The target is a DUF2255 family protein from Chitinophaga silvatica, with this sequence: MSYFHCGKFLLKTLFVMENYATPHFPTHILNYISSEEMIGIRAGKKHETFIEIWMVTIGERVFARSWRLSERSWFTTFMKIPLGDICCLGEIIPVTALIVGNQDTLLTAAINQAYNRKYNHGDDSYYVNQMIDPTRWERTIELRPRQLVYC

The starting design is a helical minibinder of 63 residues: MTLKELLESMNEEEMRAYAKAVAASGDRKESLRLFKDLVDEVLDDDEIADKFMKIIRELMKEQ

Modelled complex:
Amino acid sequence: MSYFHCGKFLLKTLFVMENYATPHFPTHILNYISSEEMIGIRAGKKHETFIEIWMVTIGERVFARSWRLSERSWFTTFMKIPLGDICCLGEIIPVTALIVGNQDTLLTAAINQAYNRKYNHGDDSYYVNQMIDPTRWERTIELRPRQLVYC
Amino acid sequence: MTLKELLESMNEEEMRAYAKAVAASGDRKESLRLFKDLVDEVLDDDEIADKFMKIIRELMKEQ
Repeated sequence: MSYFHCGKFLLKTLFVMENYATPHFPTHILNYISSEEMIGIRAGKKHETFIEIWMVTIGERVFARSWRLSERSWFTTFMKIPLGDICCLGEIIPVTALIVGNQDTLLTAAINQAYNRKYNHGDDSYYVNQMIDPTRWERTIELRPRQLVYC
Repeated sequence: MTLKELLESMNEEEMRAYAKAVAASGDRKESLRLFKDLVDEVLDDDEIADKFMKIIRELMKEQ
């Protein structure tokens, strides 16, 4: 009896952990984010218009860094309410924002490289150099899709 | 009135008129590029800056 109850709880726990641990953006969304200069984002509970920002990918993971260091930014809204949406190909994808910070130096370097690879060409080098500057590292989020349990 | 205060006081019609005047003030692409840099330097509100950026991008594509 105890083994059956223990086994049922373990299987249920593994199912929930698997669904929680690895939410993935669809491949066509990752491809869009990888190739398009500007991605629409909005933060918080209330539905505002989408603002257009730079966004990068590392494998299947998606990151964005705040250009503005002010308290009136999409980043500071996510610090209060970590829920929002991105807009890709006319699709609205509900997302959760995770504050990355600067503790993981390898991840920080990978994010900086992703910005450099995607944006540092033509006339954008000033903006890329400012975006990868240490003053902005702590204003970095990871975006994950929210479609885990329901819509 | 500071430039920041002026830009922040504009509605979308005024923003568009201002950006068009900037585009006409010299070489179109260079004038708009300098205006983009100015907006990014002067404004500290993502929503207001984004409204200007959308207008600037539209005007850059017109040609």

Its third and fourth helices and the loop between them form most of the interface. Helix 3 lies against the target's W67 and Y127, an acidic stretch around the loop meets the target's R68 and R72, and helix 4 runs along the target's I51 and E52. Every structure and outcome here is computed, and none is measured. Each variant mutates the working design, the best so far, and is compared with it.

Q: The binder's loop residue D45 lies against the target's R72 and forms a salt bridge with it. Is D45V predicted to give a stronger binder, a weaker binder or no change?

A: A much weaker binder, by prediction. The variant has no reliable position on the target. Valine cannot pair with arginine, so the lost charge is a likely cause. D45 stays.

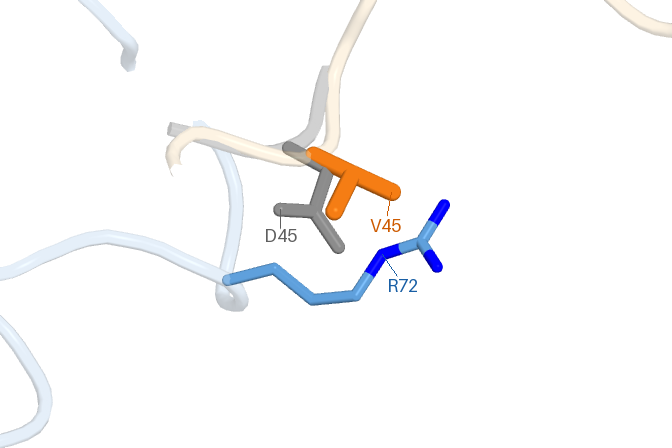
D45V overlaid on the earlier pose near the target's R72, with the old side chain gray, the new one orange and the target blue. In every panel, a dashed line is a polar contact in that particular model; the text goes by what most predictions agree on, which may be fewer bonds.

Q: K4, in the binder's first helix, sits near the like charge of the target's R72. Is the target expected to be bound less tightly after K4L?

A: Yes, less tightly in the model, and the placement becomes uncertain. Removing a repulsion might seem helpful, so the contacts do not explain this result. K4 stays.

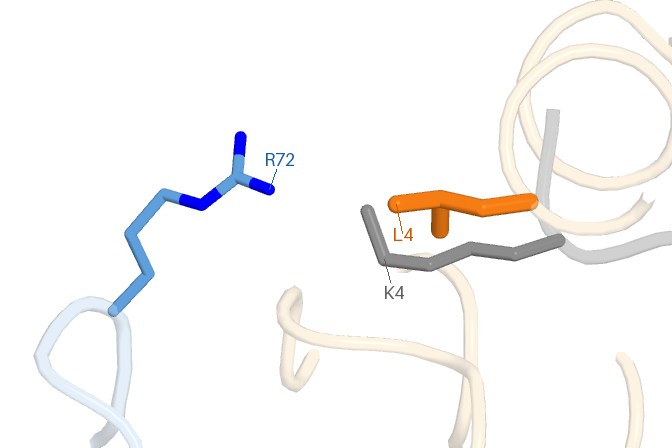
K4L beside the target's R72.

Q: The binder's E47, in helix 4, lies near another negative charge, the target's E48. What is your best estimate: does E47W strengthen, weaken or preserve binding?

A: It strengthens binding greatly, by this estimate. The tryptophan nestles among the target's H47, I51, R72, S73 and W74. Its broad ring probably buries surface that glutamate leaves unused, while also removing the repulsion. E47W enters the working design.

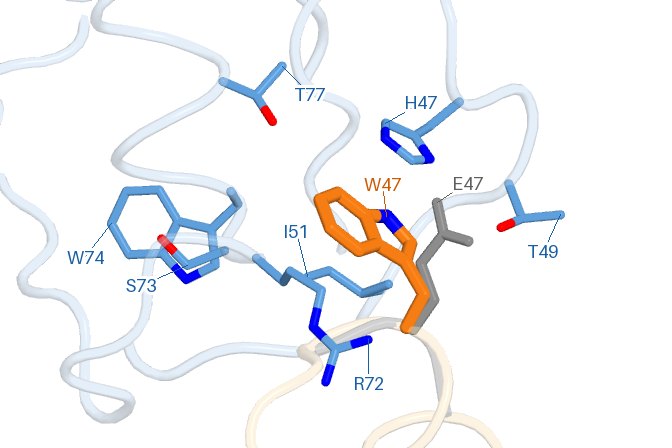
E47W among the target's H47, I51, R72, S73 and W74.

Q: K36, in the binder's third helix, rests against the target's Y127. Does K36F strengthen or weaken the predicted complex?

A: It weakens the predicted complex considerably. Phenylalanine still touches Y127, but the binder's D40 loses its hydrogen bond to that tyrosine and its E8 loses a salt bridge to the target's R72. The ring may disturb its neighbours, although new hydrogen bonds around the binder's loop leave the explanation uncertain. K36 stays.

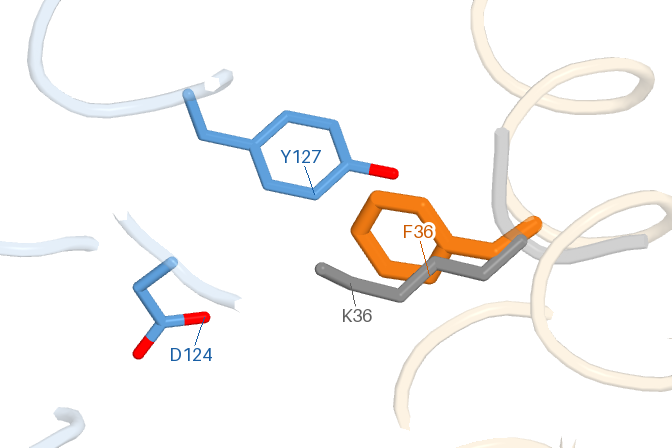
K36F near the target's D124 and Y127.

Q: The binder's D40 has a salt bridge and a backbone hydrogen bond to the target's R68, and both touches and hydrogen-bonds to the target's Y127. The binder's D44 has a backbone hydrogen bond to the target's S70 and a salt bridge to its R72. Where does the prediction put D40H/D44E: stronger, weaker or unchanged?

A: Among the weaker predicted binders. H40 lies against the target's W67 and Y127, with a backbone hydrogen bond to W67, while E44 touches S70 and keeps the bond there. Both salt bridges disappear, and the binder's D46 stops packing against the target's I51 and R68. The bulkier pair may fit less well, but neither mutation can be blamed alone. Both are dropped.

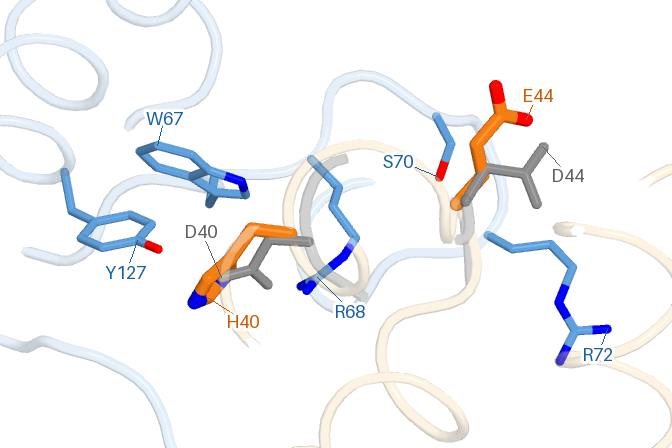
D40H/D44E with the target's W67, R68, S70, R72 and Y127.

Q: The binder's D37, in helix 3, hydrogen-bonds to the target's Y127. Does the model have the target bound less tightly after D37H?

A: No, more tightly in the model. Histidine hydrogen-bonds to the target's D123 and lies against its Y126 and Y127, and the binder's R33 now reaches D123 too. A polar ring plausibly suits this mix of tyrosines and acid better than a negative charge does. Although the binder's E8 and D44 lose their salt bridges to the target's R72, D37H is carried forward.

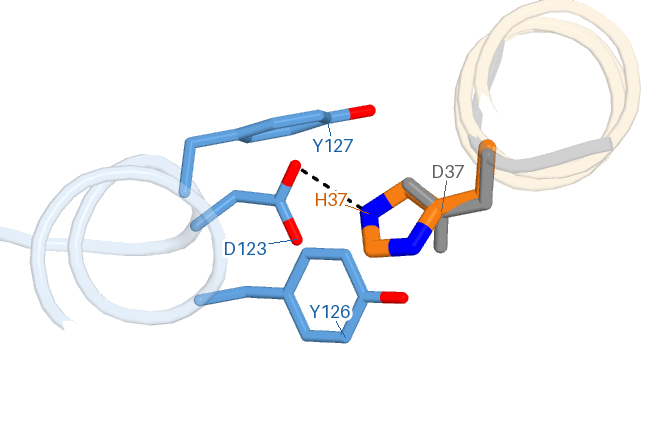
D37H with the target's D123, Y126 and Y127.

Q: In helix 4, the binder's D50 touches the target's I51 and hydrogen-bonds to the backbone of its E52. Would you estimate that D50N strengthens, weakens or preserves binding?

A: It weakens binding sharply, by this estimate. Asparagine keeps the I51 contact but loses the hydrogen bond, and farther away the binder's H37 stops packing against the two tyrosines. A carboxylate is a better acceptor for a backbone NH than a neutral amide, which may explain why so similar a shape falls short. D50 stays.

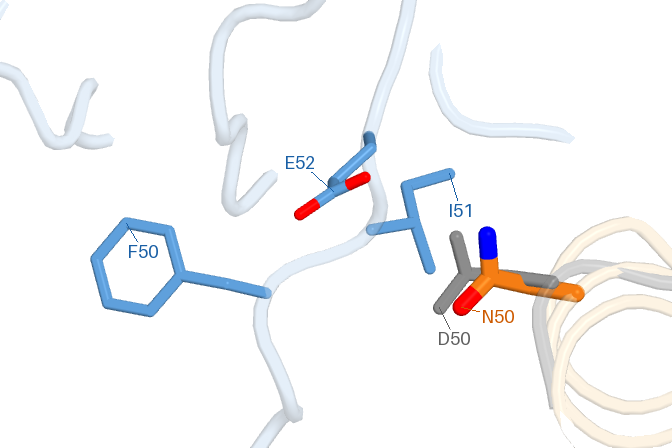
D50N beside the target's F50, I51 and E52.

Q: The binder's D40 packs against the target's W67 and Y127, hydrogen-bonds to Y127, and holds the target's R68 through a salt bridge and a backbone hydrogen bond. Is D40N expected to strengthen or weaken the complex?

A: It is expected to strengthen it. N40 keeps the aromatic packing and makes a backbone hydrogen bond to W67, though the salt bridge and the bond to Y127 go. The binder's V39 picks up a backbone hydrogen bond to R68, and its E8 again pairs with the target's R72. A neutral amide may sit more comfortably between aromatic rings, but H40 makes the same contacts in the weaker D40H/D44E, so contacts alone do not explain the gain. D40N joins the working design.

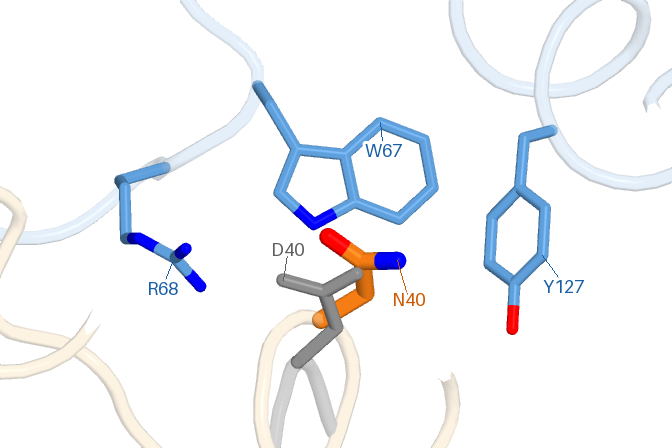
D40N with the target's W67, R68 and Y127.

Q: The binder's W47 is surrounded by the target's H47, I51, R72, S73 and W74. Sort the reversal W47E into a predicted bin: stronger binder, weaker binder or no change.

A: A far weaker predicted binder, with no dependable pose. The gains at positions 37 and 40 do not make up for the missing ring, which suggests that it anchors the complex. W47 stays.

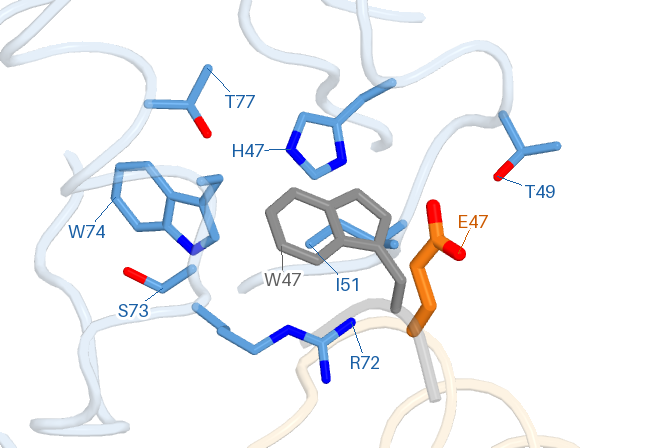
W47E among the target's H47, I51, R72, S73 and W74.

Q: The binder's D46 packs against the target's I51, R68 and S73, forms a salt bridge with R68, and hydrogen-bonds to the backbones of the target's R72 and W74. The binder's A49 only grazes R68. Is the target predicted to be held less tightly after D46T/A49Y?

A: Yes, far less tightly by prediction, and the model cannot place the binder with confidence. Threonine cannot supply the salt bridge, and tyrosine may crowd R68. Either could be responsible, and both are set aside.

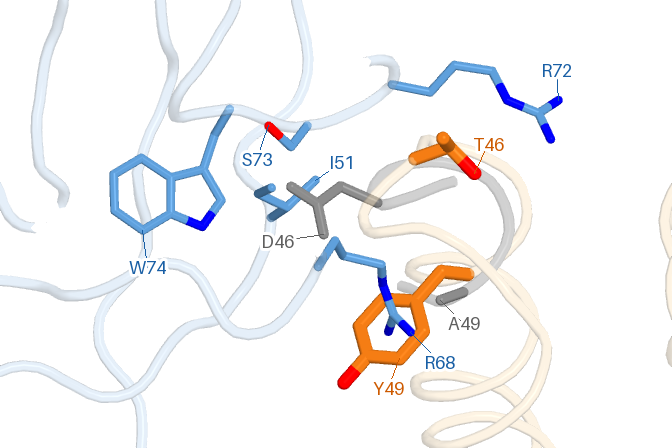
D46T/A49Y overlaid on the earlier pose, with the target's I51, R68, R72, S73 and W74.

Q: The binder's Y18, in helix 2, has no lasting contact with the target, and its loop residue L43 makes a backbone hydrogen bond to the target's R68. By your estimate, does Y18F/L43V strengthen, weaken or preserve binding?

A: It strengthens binding, by this estimate. F18 stays clear of the target, and V43 keeps the backbone bond. Along helix 3, the binder's R33 gains a salt bridge to the target's D123 and its H37 a hydrogen bond to the target's Y127, while its K36 lets go of the target's D124 and Y127. The effect looks indirect, perhaps a shift in the binder's own packing, and cannot be assigned to either mutation. Both are carried forward.

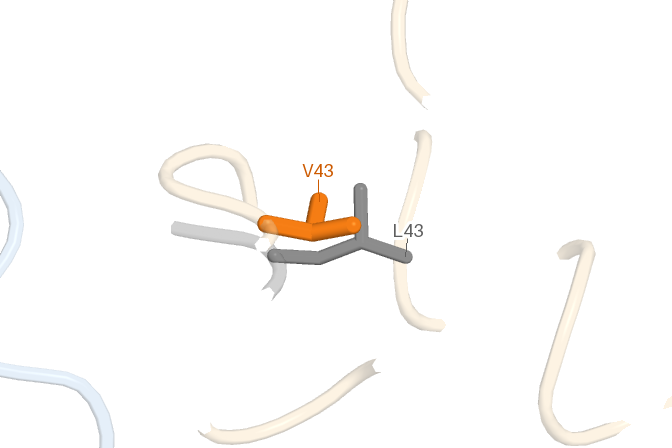
L43V, with no target residue near enough to draw.

Q: The binder's D45 packs and pairs with the target's R72, while its D50 touches the target's I51 and hydrogen-bonds to the backbone of the target's E52. Does D45Q/D50H strengthen or weaken the modelled complex?

A: It weakens the modelled complex severely, leaving no trustworthy pose. The two effects cannot be separated, but the result agrees with D45V and D50N, each of which removes one of these carboxylates. Both aspartates stay.

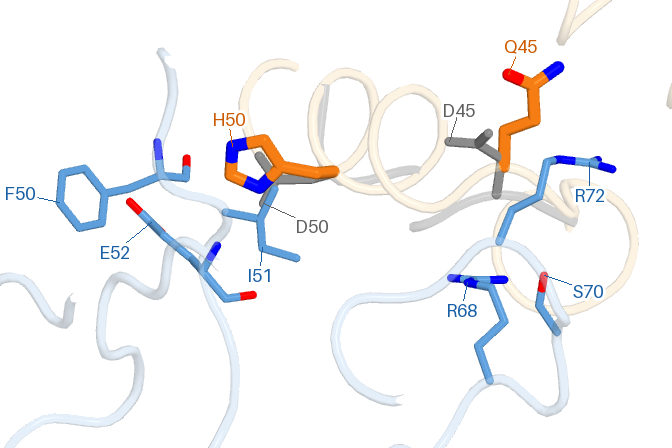
D45Q/D50H overlaid on the earlier pose, with the target's I51, E52, R68 and R72.

Q: With Y18F/L43V in place, the binder's W47 rests against the target's I51, R72, S73 and W74. In this background, is W47E predicted to be stronger, weaker or unchanged?

A: Much weaker, by prediction. This time the binder has a defined pose, in which glutamate loses all the ring's packing and sits near the target's negative E48. Lost burial and charge repulsion probably both contribute. W47 stays.

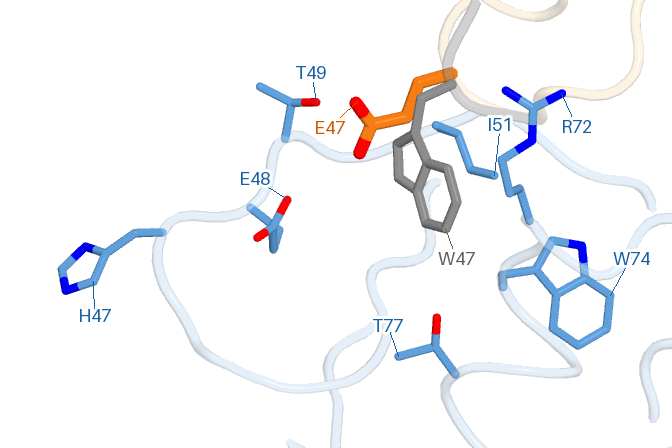
W47E with the target's H47, E48, I51, R72 and W74.

Q: The binder's D46 pairs with the target's R68, touches its S73 and hydrogen-bonds to the backbones of its R72 and W74. The binder's K54 hydrogen-bonds to the backbone of the target's F50 and lies against its E52. Is the target expected to be bound less tightly after D46Y/K54P?

A: Yes, much less tightly in the model, which settles on no clear pose. Tyrosine puts a large neutral ring in a site suited to a small acid, and proline may distort helix 4. Either could account for the loss, and neither is kept.

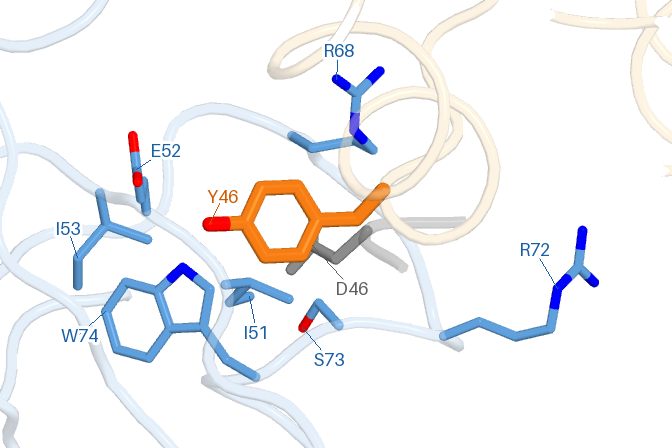
D46Y overlaid on the earlier pose, with the target's I51, R68, R72, S73 and W74.

Q: The binder's D50 still touches the target's I51 and hydrogen-bonds to the backbone of its E52. What would you estimate for D50P: is binding strengthened, weakened or preserved?

A: Weakened, by this estimate. Like asparagine, proline keeps the I51 contact and loses the hydrogen bond, again pointing to the carboxylate. The binder's D46 and K54 also lose their bonds to the target's backbone, perhaps because proline shifts helix 4. D50 stays.

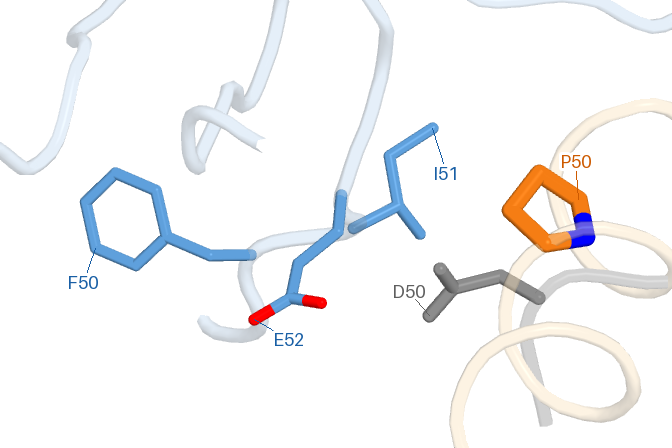
D50P beside the target's F50, I51 and E52.

Q: The binder's W47 packs against the target's I51, R72, S73 and W74. Does W47S strengthen or weaken the predicted complex?

A: It weakens the predicted complex greatly, and no reliable pose remains. Serine carries no charge to repel the target's E48, so tryptophan's advantage probably depends on filling the site as well as on avoiding repulsion. W47 stays.

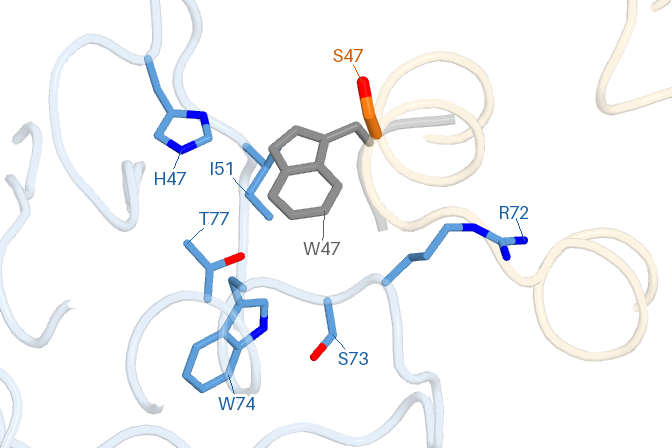
W47S overlaid on the earlier pose, with the target's H47, I51, R72, S73 and W74.

The best design overall carries Y18F/D37H/D40N/L43V/E47W. It is predicted to bind far better than the starting design, and its interface is modelled with confidence. Its sequence is: MTLKELLESMNEEEMRAFAKAVAASGDRKESLRLFKHLVNEVVDDDWIADKFMKIIRELMKEQ

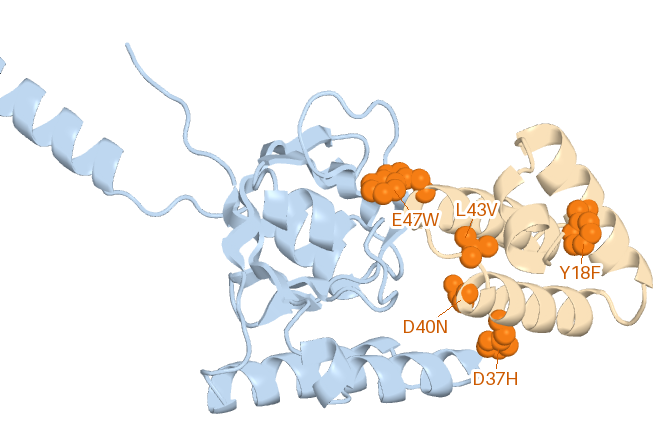
The final complex, with the target pale blue, the binder pale orange and the side chains that differ from the start as orange spheres.

The predictions favor a large aromatic anchor at binder position 47, where tryptophan lies against the target's I51, R72, S73 and W74. Around it they favor aspartates: D45 for the target's R72, D50 for the backbone of its E52, and D46 for its R68 and W74 backbone, although D46 is only changed in double mutants. On helix 3 they prefer histidine at 37 and asparagine at 40 to aspartates, putting polar, largely neutral side chains against the target's Y127. In the final model, N40 hydrogen-bonds to the target's R68 and Y127, and the binder's R33 and R57 pair with the target's D123 and E52. F18 and V43 are favored as a pair.

The predictions argue against glutamate or serine at 47, against removing the acids at 45, 46 and 50, and against proline in helix 4. They also disfavor swapping the binder's K4 for leucine or its K36 for phenylalanine, even though neither lysine makes an obviously helpful contact in the final design.